# Side-chain swaps in a minibinder against a DUF6950 domain-containing protein

The target is a DUF6950 domain-containing protein from Hyphomicrobiales.

Target sequence: MLTRLPNWRRRYEAAIDEIKSRPFTWYDHDCGRGLAVRLVLALTGVDLGAHYPDRYDDALGAARVLRAYGFPNLGELVATLLPVIHPSRAEIGDIAAIVVDSPVGHALGVVNGERIFVLTETGIGTVDLLDAAMCFKVG

Starting binder: SLSLKEYVQTEEFRRLYEKNPDVFAYRIFGGKELSVDGAVERFLSGKAPEEKLRRFRKFVNLLKR

Folding the sequences together gives this model.
């Protein structure tokens, strides 16, 4: 069970700024490691990506690695790491899964009020919280 | 099809609202109201009522999942 650090709001803002400053790269700075894992690390000090070291350099590679870990889609992997919550209950700093047309099934994002930050090959963008398929509690 | 004022009188809406009054206040209505009718009138009285209705429908569908 994760617990947010006392200064998590400052850490959140700093992490978002850092993430926006880096270009998208598969594995190192994608929606999983570059956004979700990085934000959870900033808020809690826990590295959820520590046990998923296998690299990939495109969407098909990401899907193969995901399936080798035993998951049919990205949201099911995250569901083993964080408590699943209904999107109507999500708050700033929680993680969201949005259905996308990709071999991994979901893009991960970070809840910021009524919007979700998402990281794609074109950089940081937002989507409506109410478009999330599921959300995950961080602390 | 039902108007928003008609929809909020349905049993379907009443069940959703009774189970989730805090999320309706927080995410949709922007505050507490004494009545659902008052909440709906205030909700639609501001800017962009068509966008508010679209988001309201999205929210109701989400709660049904």
């Amino acid at each position: 069970m994760l617990t947010r650090l006392p200064n998590w709001r400052r850490r959140y803002e700093a992490a978002i700024d850092e993430i926006k400053s880096r270009p998208f790269t598969w594995y190192d700075h994608d929606c999983g490691r570059g956004l979700a894992v990085r934000l959870v690390l900033a808020l809690t000090g826990v590295d959820l990506g520590a046990h998923y070291p296998d690299r990939y350099d495109d969407a098909l590679g990401a899907a193969r690695v995901l399936r080798a870990y035993g998951f049919p889609n990205l949201g099911e992997l995250v569901a083993t790491l964080l408590p699943v919550i209904h999107p109507s209950r999500a708050e700033i700093g929680d993680i969201a899964a949005i259905v996308v047309d990709s071999p991994v099934g979901h893009a991960l994002g970070v809840v910021n009020g009524e919007r979700i930050f998402v990281l794609t090959e074109t950089g940081i963008g937002t989507v409506d919280l109410l478009d999330a398929a599921m959300c995950f509690k961080v602390g | 099809s039902l108007s928003l004022k008609e929809y909020v009188q349905t049993e379907e809406f009443r069940r959703l609202y009774e189970k989730n009054p805090d999320v309706f206040a927080y995410r949709i209505f922007g505050g507490k109201e004494l009545s659902v009718d008052g909440a709906v009138e205030r909700f639609l009285s501001g800017k962009a009522p068509e966008e508010k209705l679209r988001r309201f429908r999205k929210f109701v569908n989400l709660l049904k999942r």

Every structure and binding outcome here comes from computation rather than experiment.

## 1. D to Q at position 22

Swapping D to Q at position 22 makes predicted binding far weaker than for the starting design. The binder's D22, in helix 3, forms a salt bridge with the target's R89. Glutamine can hydrogen bond but has no charge, and this candidate cannot be placed reliably on the target, which suggests that the charge matters. The starting design remains the current lead.

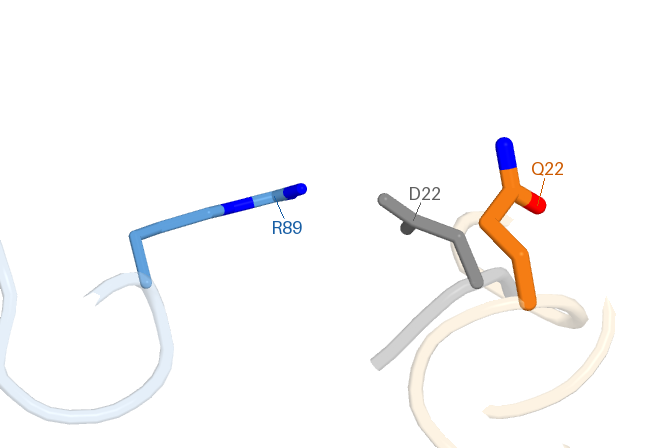
D to Q at position 22, overlaid on the earlier pose, with the old side chain gray, the new one orange and target R89 blue. These views use one predicted model apiece and draw its polar contacts as dashes; a bond that most other predictions lack is treated as absent in the text.

## 2. F to L at position 59

With F to L at position 59, the candidate is a far better predicted binder. In helix 5, phenylalanine rests against target S88 and L130, while leucine touches only L130. Binder R27 also stops packing against target S88, binder L62 stops packing against target H86, and binder R65 loses its hydrogen bond to the target's A132 backbone. These losses do not explain the gain, though the smaller side chain may fit more comfortably. This becomes the current lead.

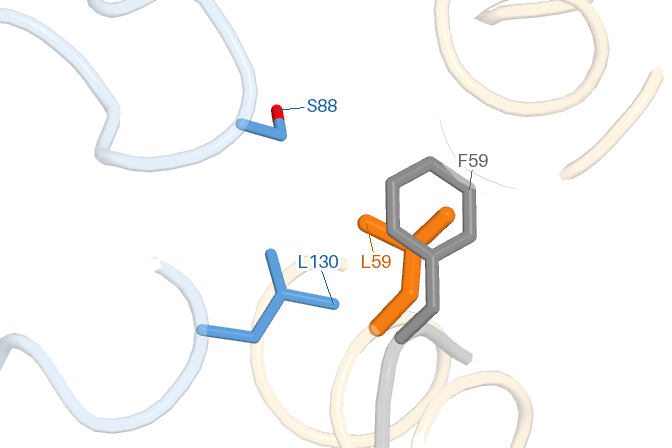
F to L at position 59, with target S88 and L130.

## 3. V to H at position 23

Predicted binding is much weaker after V to H at position 23. Valine, in helix 3, nestles against target S88 and R89. Histidine keeps those contacts and adds a hydrogen bond to S88, but binder R27 no longer packs against target E114, and the binder's L62 backbone loses its hydrogen bond to target H86. The larger, polar ring may nudge the binder out of position.

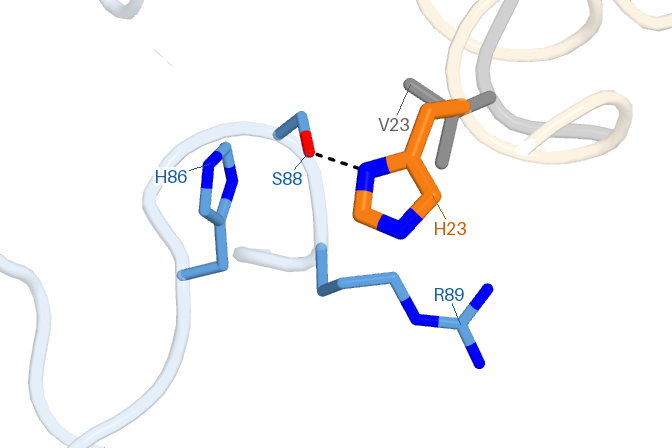
V to H at position 23, with target H86, S88 and R89.

## 4. R to P at position 27

R to P at position 27 yields a far poorer predicted binder. This helix 3 arginine hydrogen bonds to the target backbone at S88 and A90, lies against target E114 and L129, and forms a salt bridge with E114. With proline, no dependable bound arrangement emerges. Proline lacks arginine's charge and hydrogen-bond donors, and it may also distort the helix.

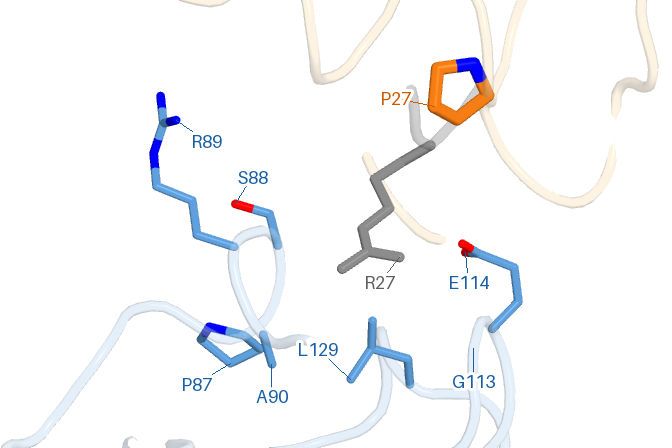
R to P at position 27, overlaid on the earlier pose, with target S88, A90, E114 and L129 among the residues drawn.

## 5. R to Y at position 27

Changing R to Y at position 27 leaves predicted binding far weaker, and the candidate's placement on the target is uncertain. Tyrosine suits a helix better than proline does, so the likelier shared problem is the loss of arginine's bonds to target E114 and the S88 and A90 backbone.

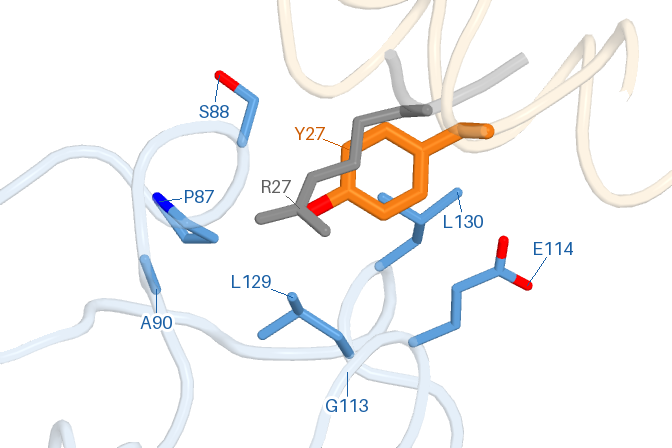
R to Y at position 27, with target residues including S88, A90, E114 and L129.

## 6. Q to R at position 9

The candidate with Q to R at position 9 is a better predicted binder. Neither residue at this helix 1 site touches the target consistently, so the contacts offer no explanation. An effect on overall charge or helix stability is possible. The swap joins L59 in the current lead.

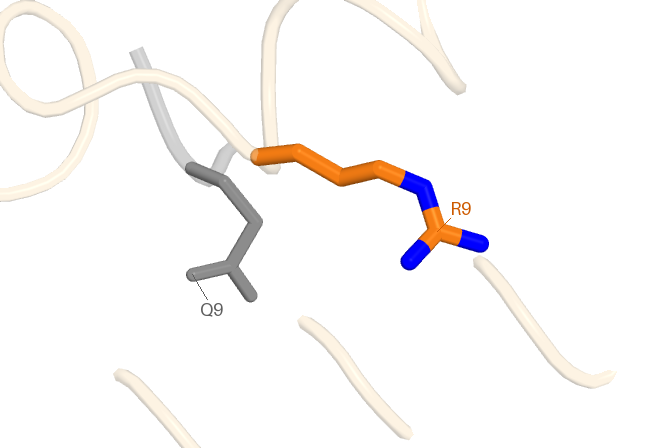
Q to R at position 9, with the old binder overlaid on the new pose and no target residue near enough to draw.

## 7. Y to K at position 26

Y to K at position 26 makes predicted binding stronger. Tyrosine, in helix 3, only grazes target E114, whereas lysine forms a salt bridge with target E91. A flexible, positive side chain appears to make better use of this acidic neighborhood. The current lead now carries R9, K26 and L59.

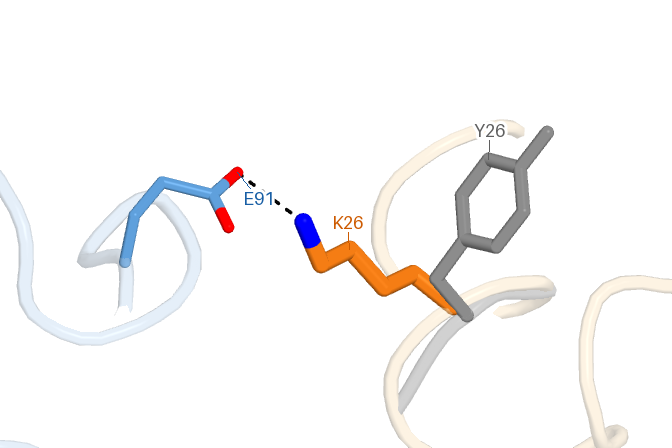
Y to K at position 26, with target E91.

## 8. R to Y at position 27

Made in the updated lead, R to Y at position 27 gives a much poorer predicted binder. This time tyrosine settles against target S88, E114, L129 and L130, without arginine's hydrogen bonds or salt bridge.

Elsewhere, binder L62 gains packing with target H86, and binder R65 bonds to the target's A132 backbone. However, binder K26 loses its bridge to target E91, and binder V23 and R55 lose packing with target R89 and E114, respectively. Broad aromatic contact seems no substitute for arginine's polar bonds.

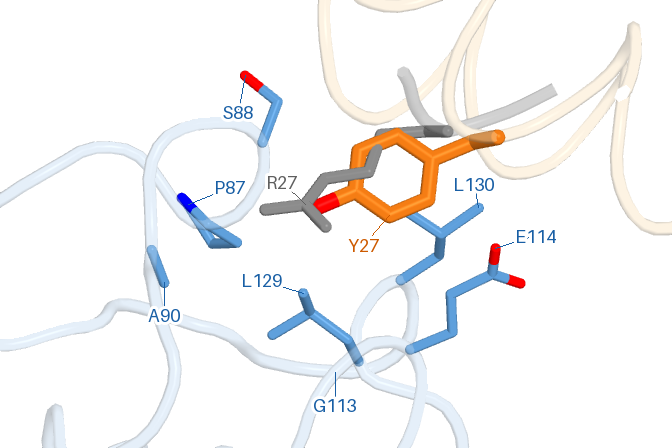
R to Y at position 27, with target residues including S88, E114, L129 and L130.

## 9. R to K at position 27

Predicted binding is far weaker with R to K at position 27. Lysine keeps the salt bridge to target E114 and touches S88, but lacks the hydrogen bonds to the target backbone and the contact with L129. Binder R55 also loses packing with target D128. Positive charge alone is apparently insufficient: arginine's flat guanidinium group can donate hydrogen bonds across a wider span than lysine's amine can.

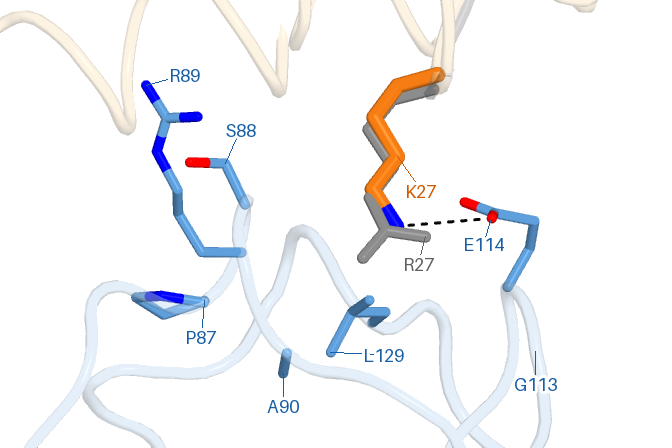
R to K at position 27, with target residues including S88, A90, E114 and L129.

## 10. V to Y at position 23

V to Y at position 23 produces a far poorer predicted binder. Like valine, tyrosine sits against target S88 and R89, and it adds a hydrogen bond to R89, but binder L63 loses touch with target H86. As with histidine, a bulky ring here may disturb the fit farther along the interface.

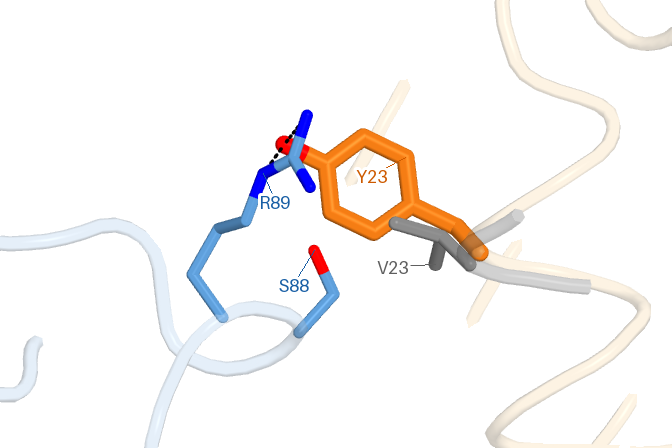
V to Y at position 23, with target S88 and R89.

## 11. V to S at position 23

After V to S at position 23, predicted binding is weaker. Serine hydrogen bonds to target S88 but gives up valine's packing against S88 and R89. Histidine, tyrosine and serine all add a hydrogen bond and all fall short, suggesting that a compact, nonpolar fit matters more here.

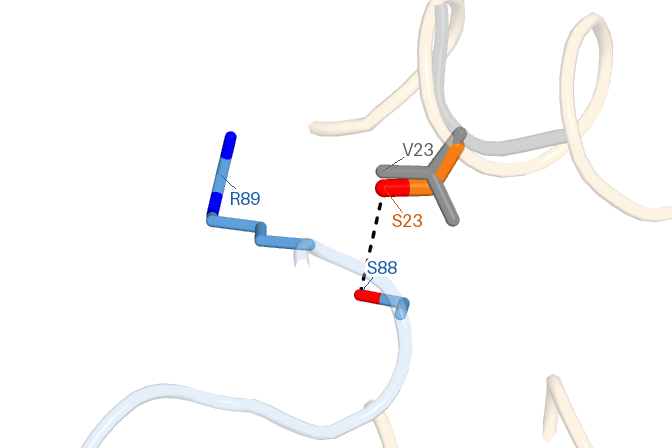
V to S at position 23, with target S88 and R89.

## 12. L to A at position 62

Swapping L to A at position 62 makes a far poorer predicted binder. The backbone of this helix 5 residue still hydrogen bonds to target H86, but alanine loses leucine's contact with target P87 and L130. Binder R27, R55 and K58 also lose packing with target L129, D128 and D131, respectively, although binder R65 gains a hydrogen bond to the target's L130 backbone. Leucine's nonpolar bulk probably helps seat the wider interface.

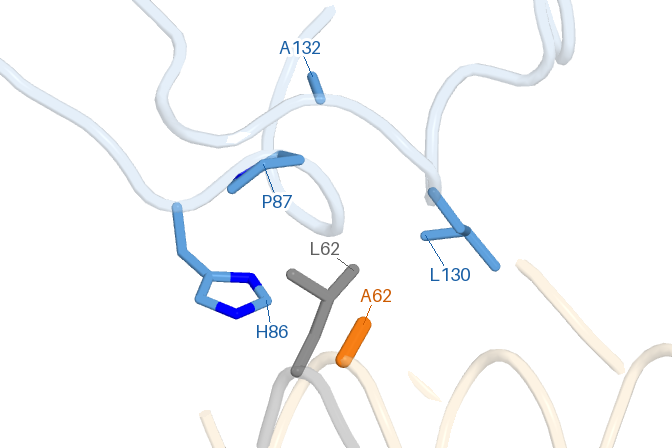
L to A at position 62, with target H86, P87, L130 and A132.

## 13. F to V at position 43

Predicted binding is stronger with F to V at position 43. This helix 4 site has no persistent contact with the target before or after the swap, leaving the gain unexplained. Valine might alter how the binder's own helices sit together. V43 joins R9, K26 and L59 in the current lead.

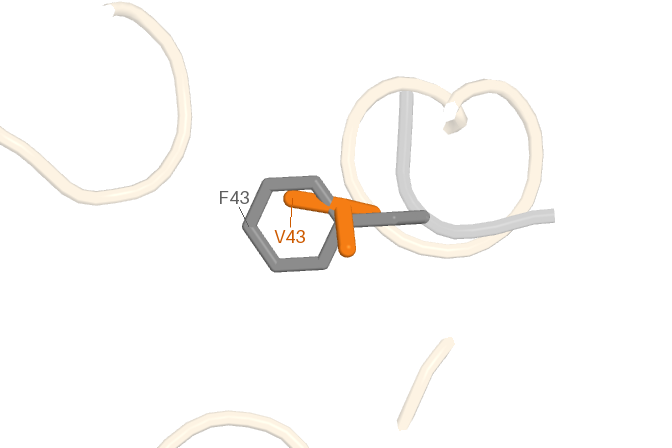
F to V at position 43, with no target residue near enough to draw.

## 14. D to F at position 22

The candidate carrying D to F at position 22 is a much poorer predicted binder. Phenylalanine cannot replace aspartate's salt bridge to target R89, and the modelled complex has no trustworthy arrangement. A polar and a nonpolar neutral residue have now fared alike, pointing to a need for negative charge.

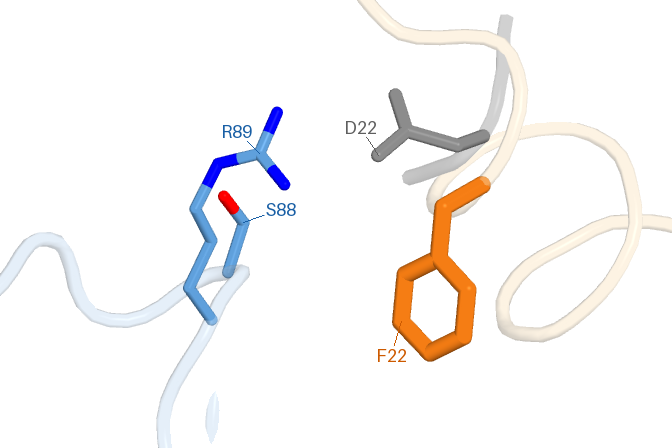
D to F at position 22, overlaid on the earlier pose, with target S88 and R89.

## 15. R to Y at position 55

R to Y at position 55 makes predicted binding far weaker. From helix 5, arginine forms salt bridges with target E114 and D128 while lying against them and L130. Tyrosine still touches E114 and L130 and hydrogen bonds to E114, but the bridges are gone. Binder V23 and L62 lose packing with target S88 and P87, respectively. Binder E51 is no longer close to the like-charged target D128, yet any relief seems too small to offset the missing positive charge.

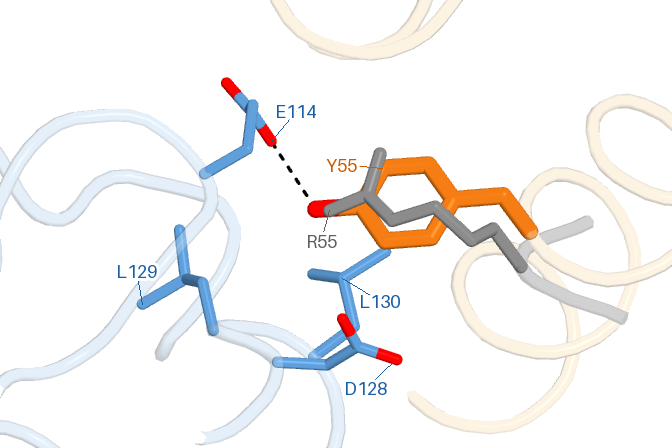
R to Y at position 55, with target E114, D128, L129 and L130.

## 16. G to A at position 38

With G to A at position 38, predicted binding is essentially unchanged. Neither residue makes lasting contact with the target from this helix 4 site. The close approach of binder E51 to target D128 disappears, with no evident benefit, and the swap is not carried forward.

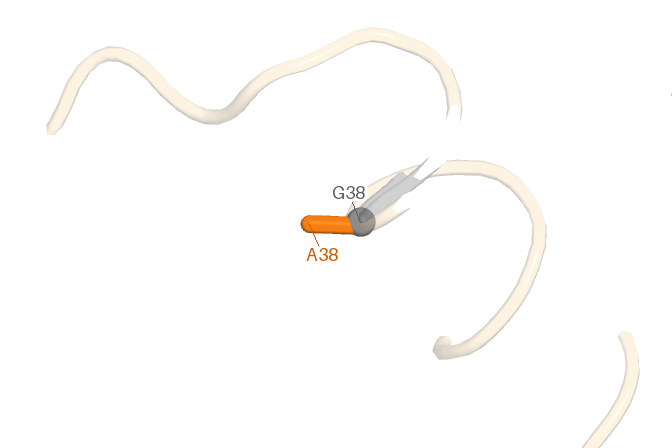
G to A at position 38, with no target residue near enough to draw.

## 17. R to I at position 65

R to I at position 65 gives a poorer predicted binder. In the current lead, this arginine in the terminal loop hydrogen bonds to the target's A133 backbone. Isoleucine's side chain cannot donate that bond and finds no regular contact of its own, which plausibly explains the decline. The binder keeps R65.

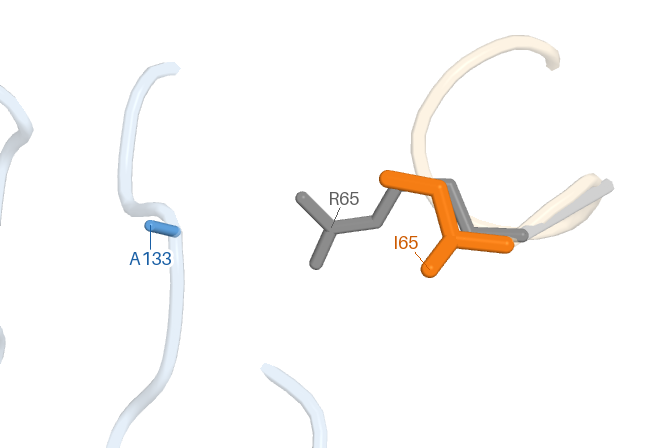
R to I at position 65, with target A133.

## The best design and what the predictions favor

The best design of the series: SLSLKEYVRTEEFRRLYEKNPDVFAKRIFGGKELSVDGAVERVLSGKAPEEKLRRFRKLVNLLKR

It combines Q to R at position 9, Y to K at position 26, F to V at position 43 and F to L at position 59. It is a far better predicted binder than the start, and its interface is modelled with confidence.

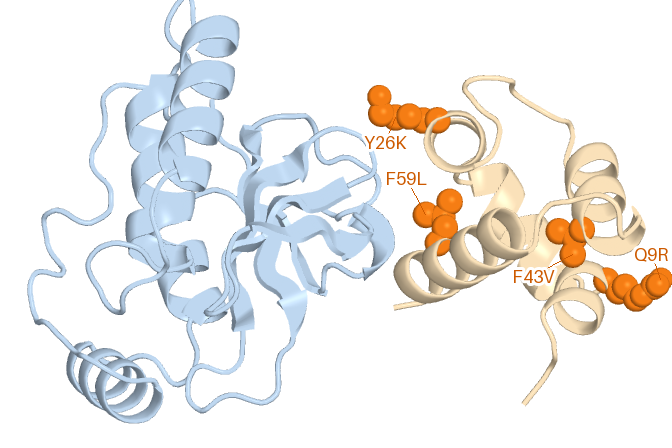
The whole final complex, with the target pale blue, the binder pale orange and side chains that differ from the start as orange spheres.

The predictions favor an interface carried by binder helices 3 and 5. On helix 3, they prefer a negative aspartate at position 22 facing target R89, a compact valine at 23 against target S88 and R89, and a lysine at 26 reaching target E91. At 27 they favor arginine specifically, which engages both target E114 and the target backbone.

On helix 5, they favor arginine at 55 for target E114 and D128, and leucines at 59 and 62 around target L130. Binder K58 pairs with target D128 and D131, and binder L63 touches target H86, though neither is tested by a swap. Arginine is preferred at the terminal position 65, and binder R9 and V43 help for reasons the contacts do not reveal.

The changes to avoid, according to the predictions, are removing the charge at 22 or 55, replacing arginine at 27 even with lysine, putting a ring or serine at 23, restoring phenylalanine at 59, and trimming 62 to alanine. In these models, a new hydrogen bond does not make up for a lost salt bridge or a disturbed nonpolar fit.